# Side-chain substitutions in a minibinder against a DinB family protein

The binder covers a surface of a DinB family protein where helices meet loops. Phenylalanines, a proline and a glycine offer nonpolar contact there, alongside histidines and charged residues.

Target sequence: MPPTSTLLEEALDSWTDARRGVIAELQRVPPNRIDFRPEPGARSVSEIAQHIVDTAAMWAGELTNPRGDFTRKGFPGFIRQYGTPATERPTTRAGLVRLLRTSHAAGAKTIRRAGEVGMLQKIRRFDGEEWTRLTWMHHGIAHEEYHRAQLALYVRLLGRTPALTQLIEKMSGSGS

The starting design is a helical minibinder of 71 residues: GKLEEILSILKKNSSDPAYLTIYKFAKAVQDDPTKKDLKKIRGMAFMAMRENGTTPEMEKVWELASELLAQ

Computed backbone of the complex, before any changes:
Amino acid sequence: MPPTSTLLEEALDSWTDARRGVIAELQRVPPNRIDFRPEPGARSVSEIAQHIVDTAAMWAGELTNPRGDFTRKGFPGFIRQYGTPATERPTTRAGLVRLLRTSHAAGAKTIRRAGEVGMLQKIRRFDGEEWTRLTWMHHGIAHEEYHRAQLALYVRLLGRTPALTQLIEKMSGSGS
Amino acid sequence: GKLEEILSILKKNSSDPAYLTIYKFAKAVQDDPTKKDLKKIRGMAFMAMRENGTTPEMEKVWELASELLAQ
């Protein structure tokens, strides 16, 4: 019999695709340019990558916490609980790529352990409204895709072709 | 009180669009905010910190709103 997919497995696949895209764009940034930012108020490449890691750790952790509630702490409190300790934050592109891979694997494992029934339970949002945990997971994936697109723009600002554009060019047989 | 302190912080920093947006809402409901209004102020502070980075001032807004909700 062909395998059936669950709603949770489809969300996990979507997150895997988003994370692979983030890593691919980060790998288009020259290793010596990970501190590039287009202006002083914008996050740098490395800050975007770390932000993706930390926010995903936050929602993967809180969505699988039986007592999860996004009103129980402020944003910096959640980052302190779930995010990367300051002493463990990478300063190299290779270190950030490794952290993106390992943090995704750990988050996916925790979410898979919570299971579809667990992820269909409600959780309070930061504004007091309620979502299913699965709905929030899609919100978190969309947030990651937002930053993926931001990294692709940074790649262009650095004079390089974004990873997604490069992939499409190769698939069409027009790559250089 | 705590609401007046929230308004003061937001007004002092209102050259930043995130603070200005929260200030306009908090000002509009200042005379008799509901629990829902206070939850919205807290949620907006959370989102501002997630999107724009954490500052001590916005963290204080979140804390004060939480204290008001606990009363």

Its third helix presents Arg42, Phe46, Met47, Met49 and Arg50 to the target, the following loop adds Thr54, and the fourth helix supplies Glu59 and Trp62. All structures and changes in binding described here come from computation, not experiment. Each round makes substitutions in the baseline, the best design so far, and is compared with it.

## The surface around target Phe75 and Pro76

Round 1 makes Glu59Leu and Trp62Leu in the binder's fourth helix, where Glu59 rests against target Pro76 and Trp62 covers target Lys73 and Gly74. Predicted affinity is far lower. The variant cannot be placed reliably on the target, so no contacts explain the loss, although leucine may be too small to replace the broad indole ring.

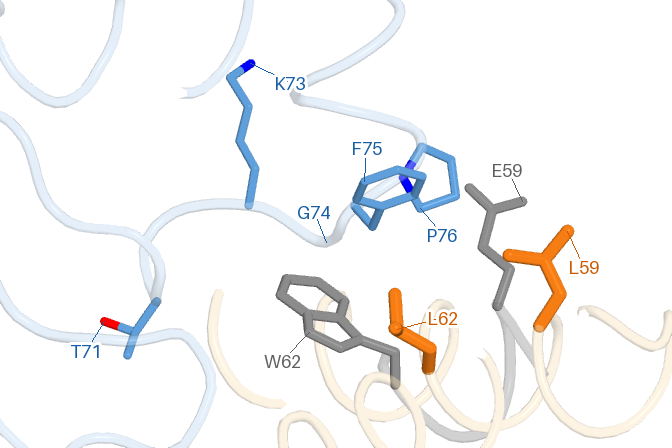
Trp62Leu and Glu59Leu, with old side chains gray, new ones orange, and target Thr71 and Lys73 to Pro76 blue. Only one of the repeated predictions is pictured each time, with dashes for its possible hydrogen bonds; the text follows the consensus of the predictions, so the two can differ.

Round 2 introduces Gly43Phe and Thr54Ile. Binder Gly43 only grazes target Phe126 and Asp127, while Thr54 touches target Pro76. The variant is a better predicted binder and becomes the baseline. Phe43 now lies against target Phe126 and Asp127, and Ile54 reaches target Phe75 as well as Pro76. Added nonpolar contact probably helps, though either substitution could be responsible.

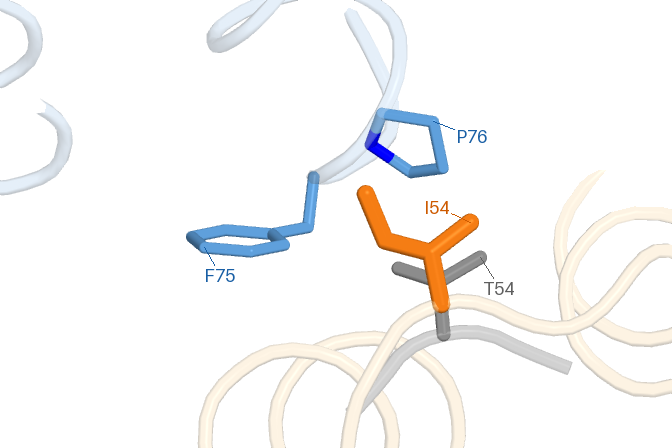
Thr54Ile beside target Phe75 and Pro76.

Round 3 combines Glu51Thr with Ile54Val. Binder Glu51 has a backbone hydrogen bond with target Arg43, and Ile54 spans target Phe75 and Pro76. The pair is computed to be strongly unfavorable, and no dependable bound arrangement emerges. Threonine may weaken the third helix, or valine may fall short of the target ring.

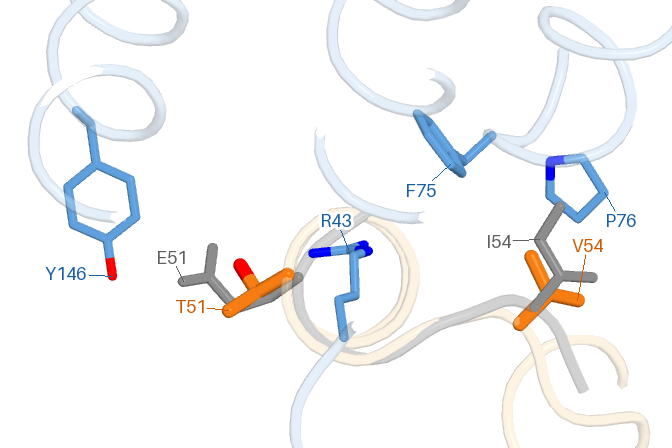
Ile54Val and Glu51Thr with target Arg43, Phe75, Pro76 and Tyr146.

Round 4 places Met49Gln and Arg50Met in the third helix. Met49 contacts target Phe75 and Pro76; Arg50 touches target Phe75, hydrogen-bonds to target His139 and has a backbone hydrogen bond with target Arg43. The substitutions are predicted to improve binding greatly, and both enter the baseline. Of these contacts, only the His139 bond disappears. One plausible reading is that methionine sits beside the aromatic ring without the cost of burying a charge, but Gln49 may also contribute.

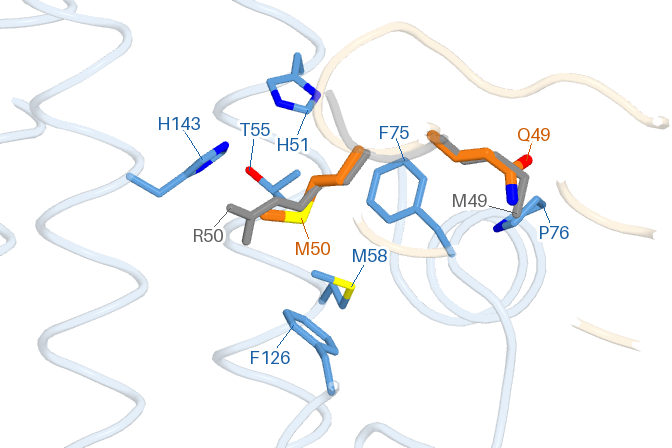
Arg50Met and Met49Gln among target His51, Thr55, Met58, Phe75, Pro76, Phe126 and His143.

## The third helix and target Phe126

Round 5 tests Phe43Gln, at the contact with target Phe126 and Asp127, and Met50Val, at the contact with target Phe75 and Arg43. Predicted affinity is essentially unchanged, and the baseline stands. The new residues keep the same partners, which suggests that neither the ring at binder position 43 nor the full length of Met50 is essential.

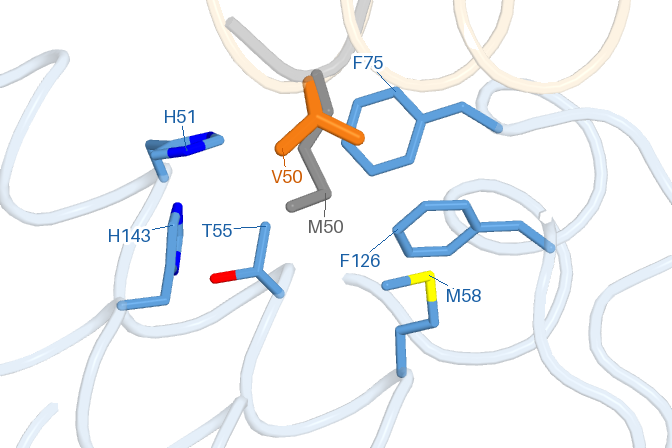
Met50Val among target His51, Thr55, Met58, Phe75, Phe126 and His143.

Round 6 pairs Ile22Val, at a second-helix site with no persistent target contact, with Phe43Gly, which withdraws the ring from target Phe126 and Asp127. The effect is computed to be neutral, and neither is kept. Val22 likewise has no lasting partner, and Gly43 hardly reaches the target. This points to Thr54Ile as the likelier source of the gain in round 2, without isolating it.

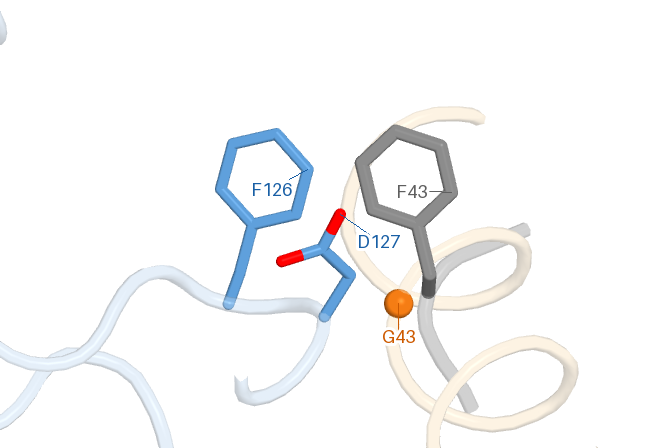
Phe43Gly opposite target Phe126 and Asp127.

Round 7 makes Phe46Leu and Gln49Val. Binder Phe46 nestles among target Gly74, Phe75, Phe78 and Phe126, and Gln49 lies along target Phe75 and Pro76. The result is a much poorer predicted binder, whose position on the target is uncertain. Leucine may fill the aromatic cluster less well, and the branched valine may be a poor fit for the helix.

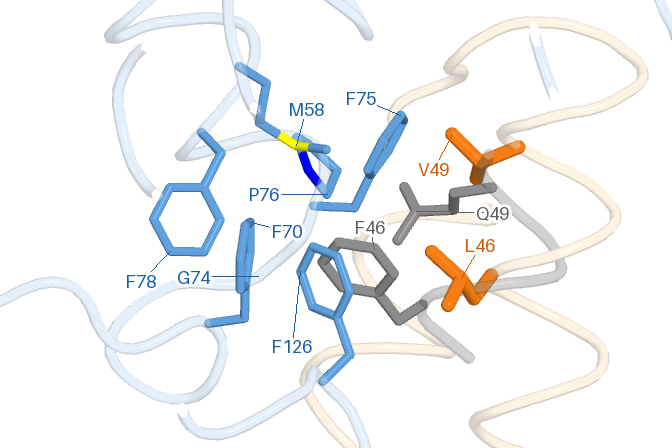
Phe46Leu and Gln49Val with target Met58, Phe70, Gly74, Phe75, Pro76, Phe78 and Phe126.

## The flanks at target Thr71, Pro76 and Asp127

In round 8, Arg42His alters the residue lying against target Thr71, and Glu59Phe the one against target Pro76. Together they are predicted to impair binding severely. Phe59 still meets the proline, but His42 has no stable target contact. Histidine probably lacks the reach of arginine, although the bulky ring at binder position 59 may carry its own cost.

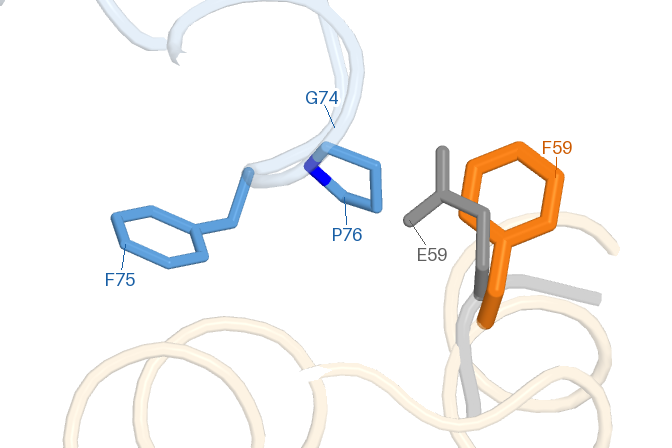
Glu59Phe near target Gly74, Phe75 and Pro76.

Round 9 introduces Arg42Phe, facing target Thr71, and Met50Ile, where methionine engages target Phe75 and Arg43. Predicted affinity is much lower. Yet those contacts persist, Ile50 adds target Phe126, and binder Ile54 gains target Ile79. The contacts therefore do not explain the result.

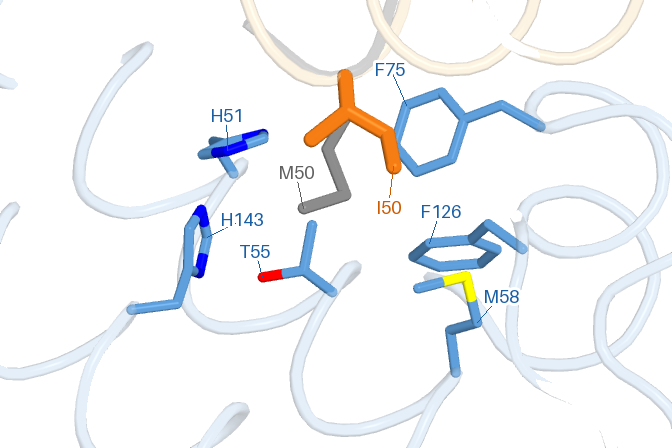
Met50Ile among target His51, Thr55, Met58, Phe75, Phe126 and His143.

Round 10 brings together Phe43Val and Glu59Ile, replacing the ring on target Phe126 and Asp127 and the glutamate on target Pro76. This combination is computed to be unfavorable. Both new residues retain those partners, but binder Arg42 loses target Thr71. As in round 8, that loss may matter, as may a nonpolar residue at position 59.

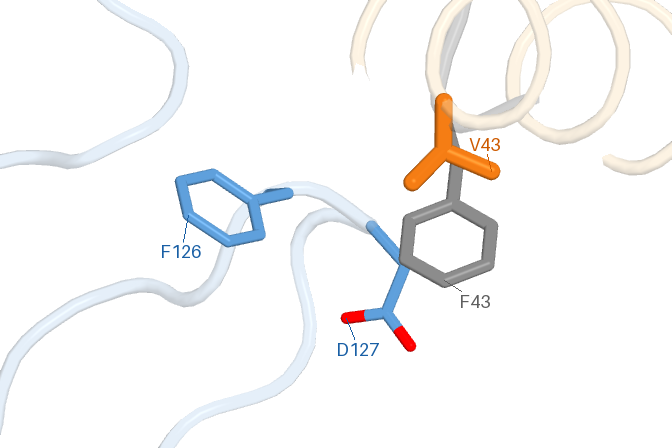
Phe43Val opposite target Phe126 and Asp127.

Round 11 makes Asn52Gln, at a third-helix residue that only brushes target Arg43, and Glu59Asp, beside target Pro76. Predicted binding stays about level, so the baseline is retained. Gln52 remains marginal and Asp59 still touches the proline, implying some freedom in side-chain length at both sites.

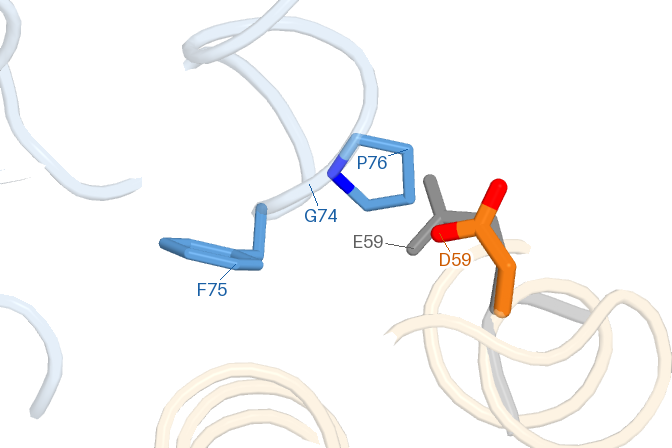
Glu59Asp near target Gly74, Phe75 and Pro76.

In round 12, Phe43Tyr adds a hydroxyl to the ring on target Phe126 and Asp127, while Glu59Gln removes the charge beside target Pro76. The variant is a comparable predicted binder and is not adopted. Its contacts are preserved, so binder position 59 apparently has no strict need for a negative charge.

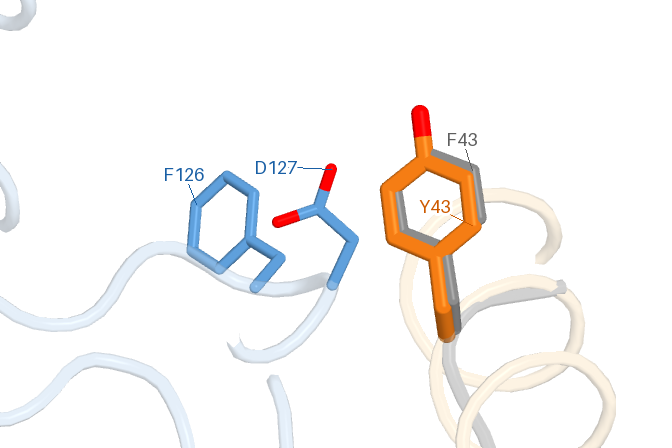
Phe43Tyr opposite target Phe126 and Asp127.

## The aromatic cluster and its neighboring loops

Round 13 couples Phe43Ala with Phe46Met. The former ring touches target Phe126 and Asp127, the latter target Gly74, Phe75, Phe78 and Phe126. Predicted affinity is lower, although alanine and methionine keep all these neighbors. Because position 43 tolerates even glycine, Phe46Met is the likelier cause: a flexible chain may match the target's rings less well than another ring does.

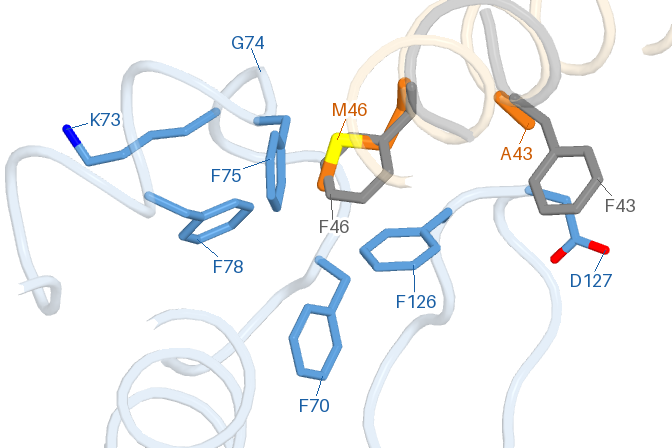
Phe46Met and Phe43Ala with target Phe70, Gly74, Phe75, Phe78, Phe126 and Asp127.

Round 14 makes Met50Arg and Gly53Glu. Binder Met50 engages target Phe75 and Arg43, and Gly53, in the loop, skims that same arginine. The pair is predicted to impair binding. Arg50 regains the hydrogen bond to target His139 and adds contact with target His143. Glu53 forms a salt bridge with target Arg43 but approaches target Glu47, and binder Glu51 loses its backbone hydrogen bond. Repulsion between the glutamates, the lost bond or burial of Arg50 could outweigh the new polar contacts.

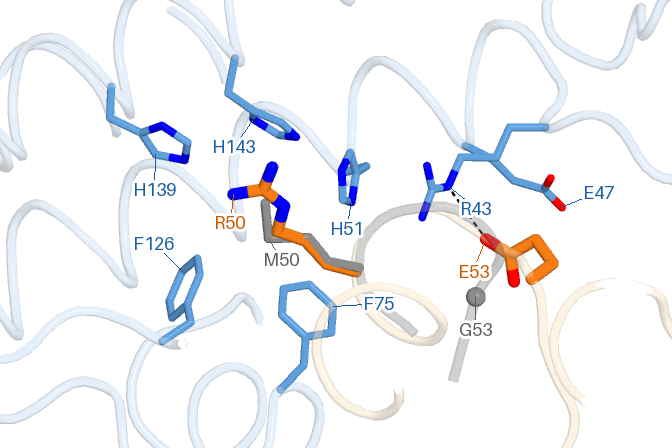
Met50Arg and Gly53Glu with target Arg43, Glu47, Phe75, His139 and His143.

Round 15 tests Phe43Gln, facing target Phe126 and Asp127, with Trp62Tyr, where the indole covers target Lys73 and Gly74. A far poorer predicted binder results. Gln43 keeps only Asp127, while Tyr62 holds its partners and hydrogen-bonds to the backbone of target Lys73. Since Phe43Gln is tolerated in round 5, the smaller ring at position 62 is the more probable cause.

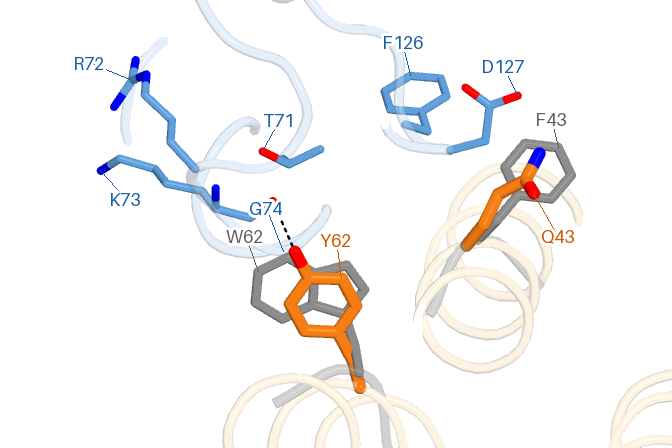
Trp62Tyr and Phe43Gln with target Thr71 to Gly74, Phe126 and Asp127.

Round 16 joins Lys39Leu, at a residue scarcely reaching target Asp127, to Trp62Gln, over target Lys73 and Gly74. The change is computed to be highly unfavorable. Leu39 stays peripheral. Gln62 keeps Gly74, loses Lys73 and hydrogen-bonds to the backbone of target Phe75, while binder Arg42 bonds to that of target Thr71. Again, hydrogen bonds seem unable to replace the flat surface of tryptophan.

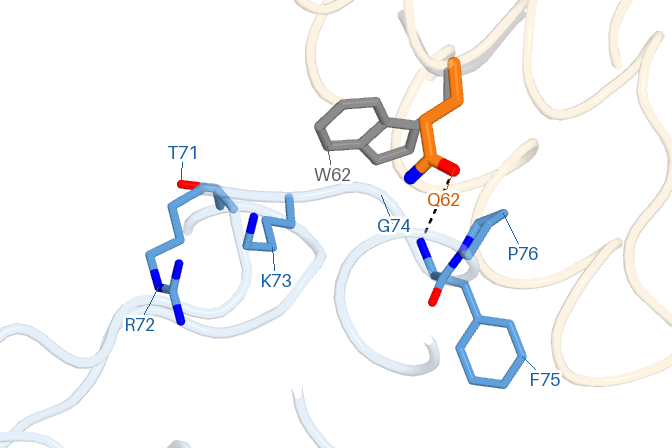
Trp62Gln along target Thr71 to Pro76.

Round 17 makes Phe46Met, within the target's aromatic cluster, and Gly53Ala, at the glancing contact with target Arg43. Predicted affinity is sharply lower. Met46 retains target Gly74, Phe75 and Phe126 but loses Phe78, and Ala53 has no lasting contact. The drop exceeds that of round 13, perhaps because the cluster is less well filled or because the binder's loop favors glycine's flexibility.

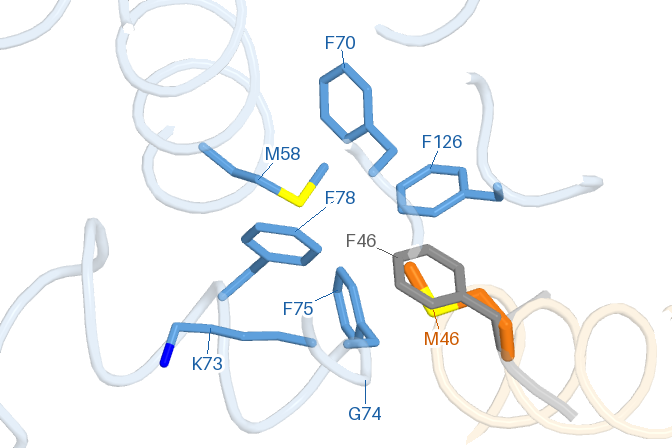
Phe46Met among target Met58, Phe70, Lys73, Gly74, Phe75, Phe78 and Phe126.

Round 18 introduces Met50Tyr, at the contact with target Phe75 and Arg43, and Ile54Ser, at that with target Phe75 and Pro76. The variant is a poorer predicted binder. Tyr50 adds target Thr55 and His143, hydrogen-bonding to the latter, whereas Ser54 keeps only Pro76. Lost nonpolar cover on target Phe75 may be responsible, though tyrosine could also be too bulky.

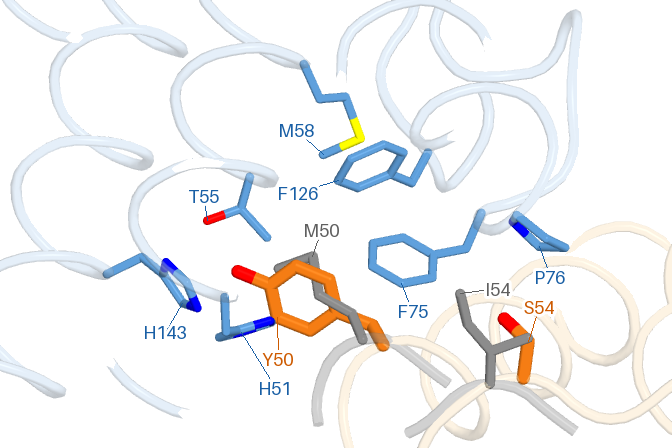
Met50Tyr and Ile54Ser with target Thr55, Phe75, Pro76, Phe126 and His143.

## The interface as a whole

The best design is the baseline from round 4, carrying Gly43Phe, Met49Gln, Arg50Met and Thr54Ile. Its predicted affinity is far higher than that of the starting design, and its interface is modelled with confidence.

Final sequence: GKLEEILSILKKNSSDPAYLTIYKFAKAVQDDPTKKDLKKIRFMAFMAQMENGITPEMEKVWELASELLAQ

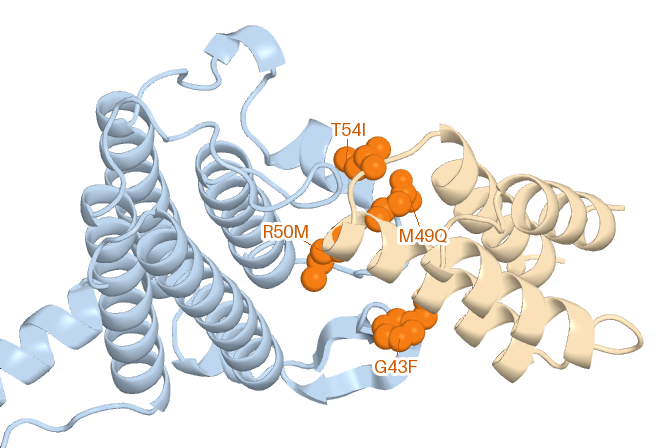
The final complex, with the target pale blue, the binder pale orange and side chains that differ from the start as orange spheres.

The predictions favor a binder that closely covers the target from Thr71 to Phe78, together with Phe126. Because substitutions come in pairs, the preferences of single positions remain inferences. The clearest are a phenylalanine at binder position 46, within the aromatic cluster, and a tryptophan at 62, over target Lys73 and Gly74. Around target Phe75 and Pro76, the favored binder combines Gln49, Ile54 and a moderately sized nonpolar residue such as Met50. Binder Arg42 reaches target Thr71, and positions 50 and 51 hold target Arg43 through backbone hydrogen bonds.

Binder position 43 accepts varied side chains, and position 59 accepts glutamate, aspartate or glutamine, whereas every variant with a nonpolar residue there is a poorer predicted binder. The predictions also argue against shrinking the aromatic residues at 46 and 62, shortening Ile54, replacing Arg42 or Gly53, and trading close nonpolar contact for additional hydrogen bonds or salt bridges.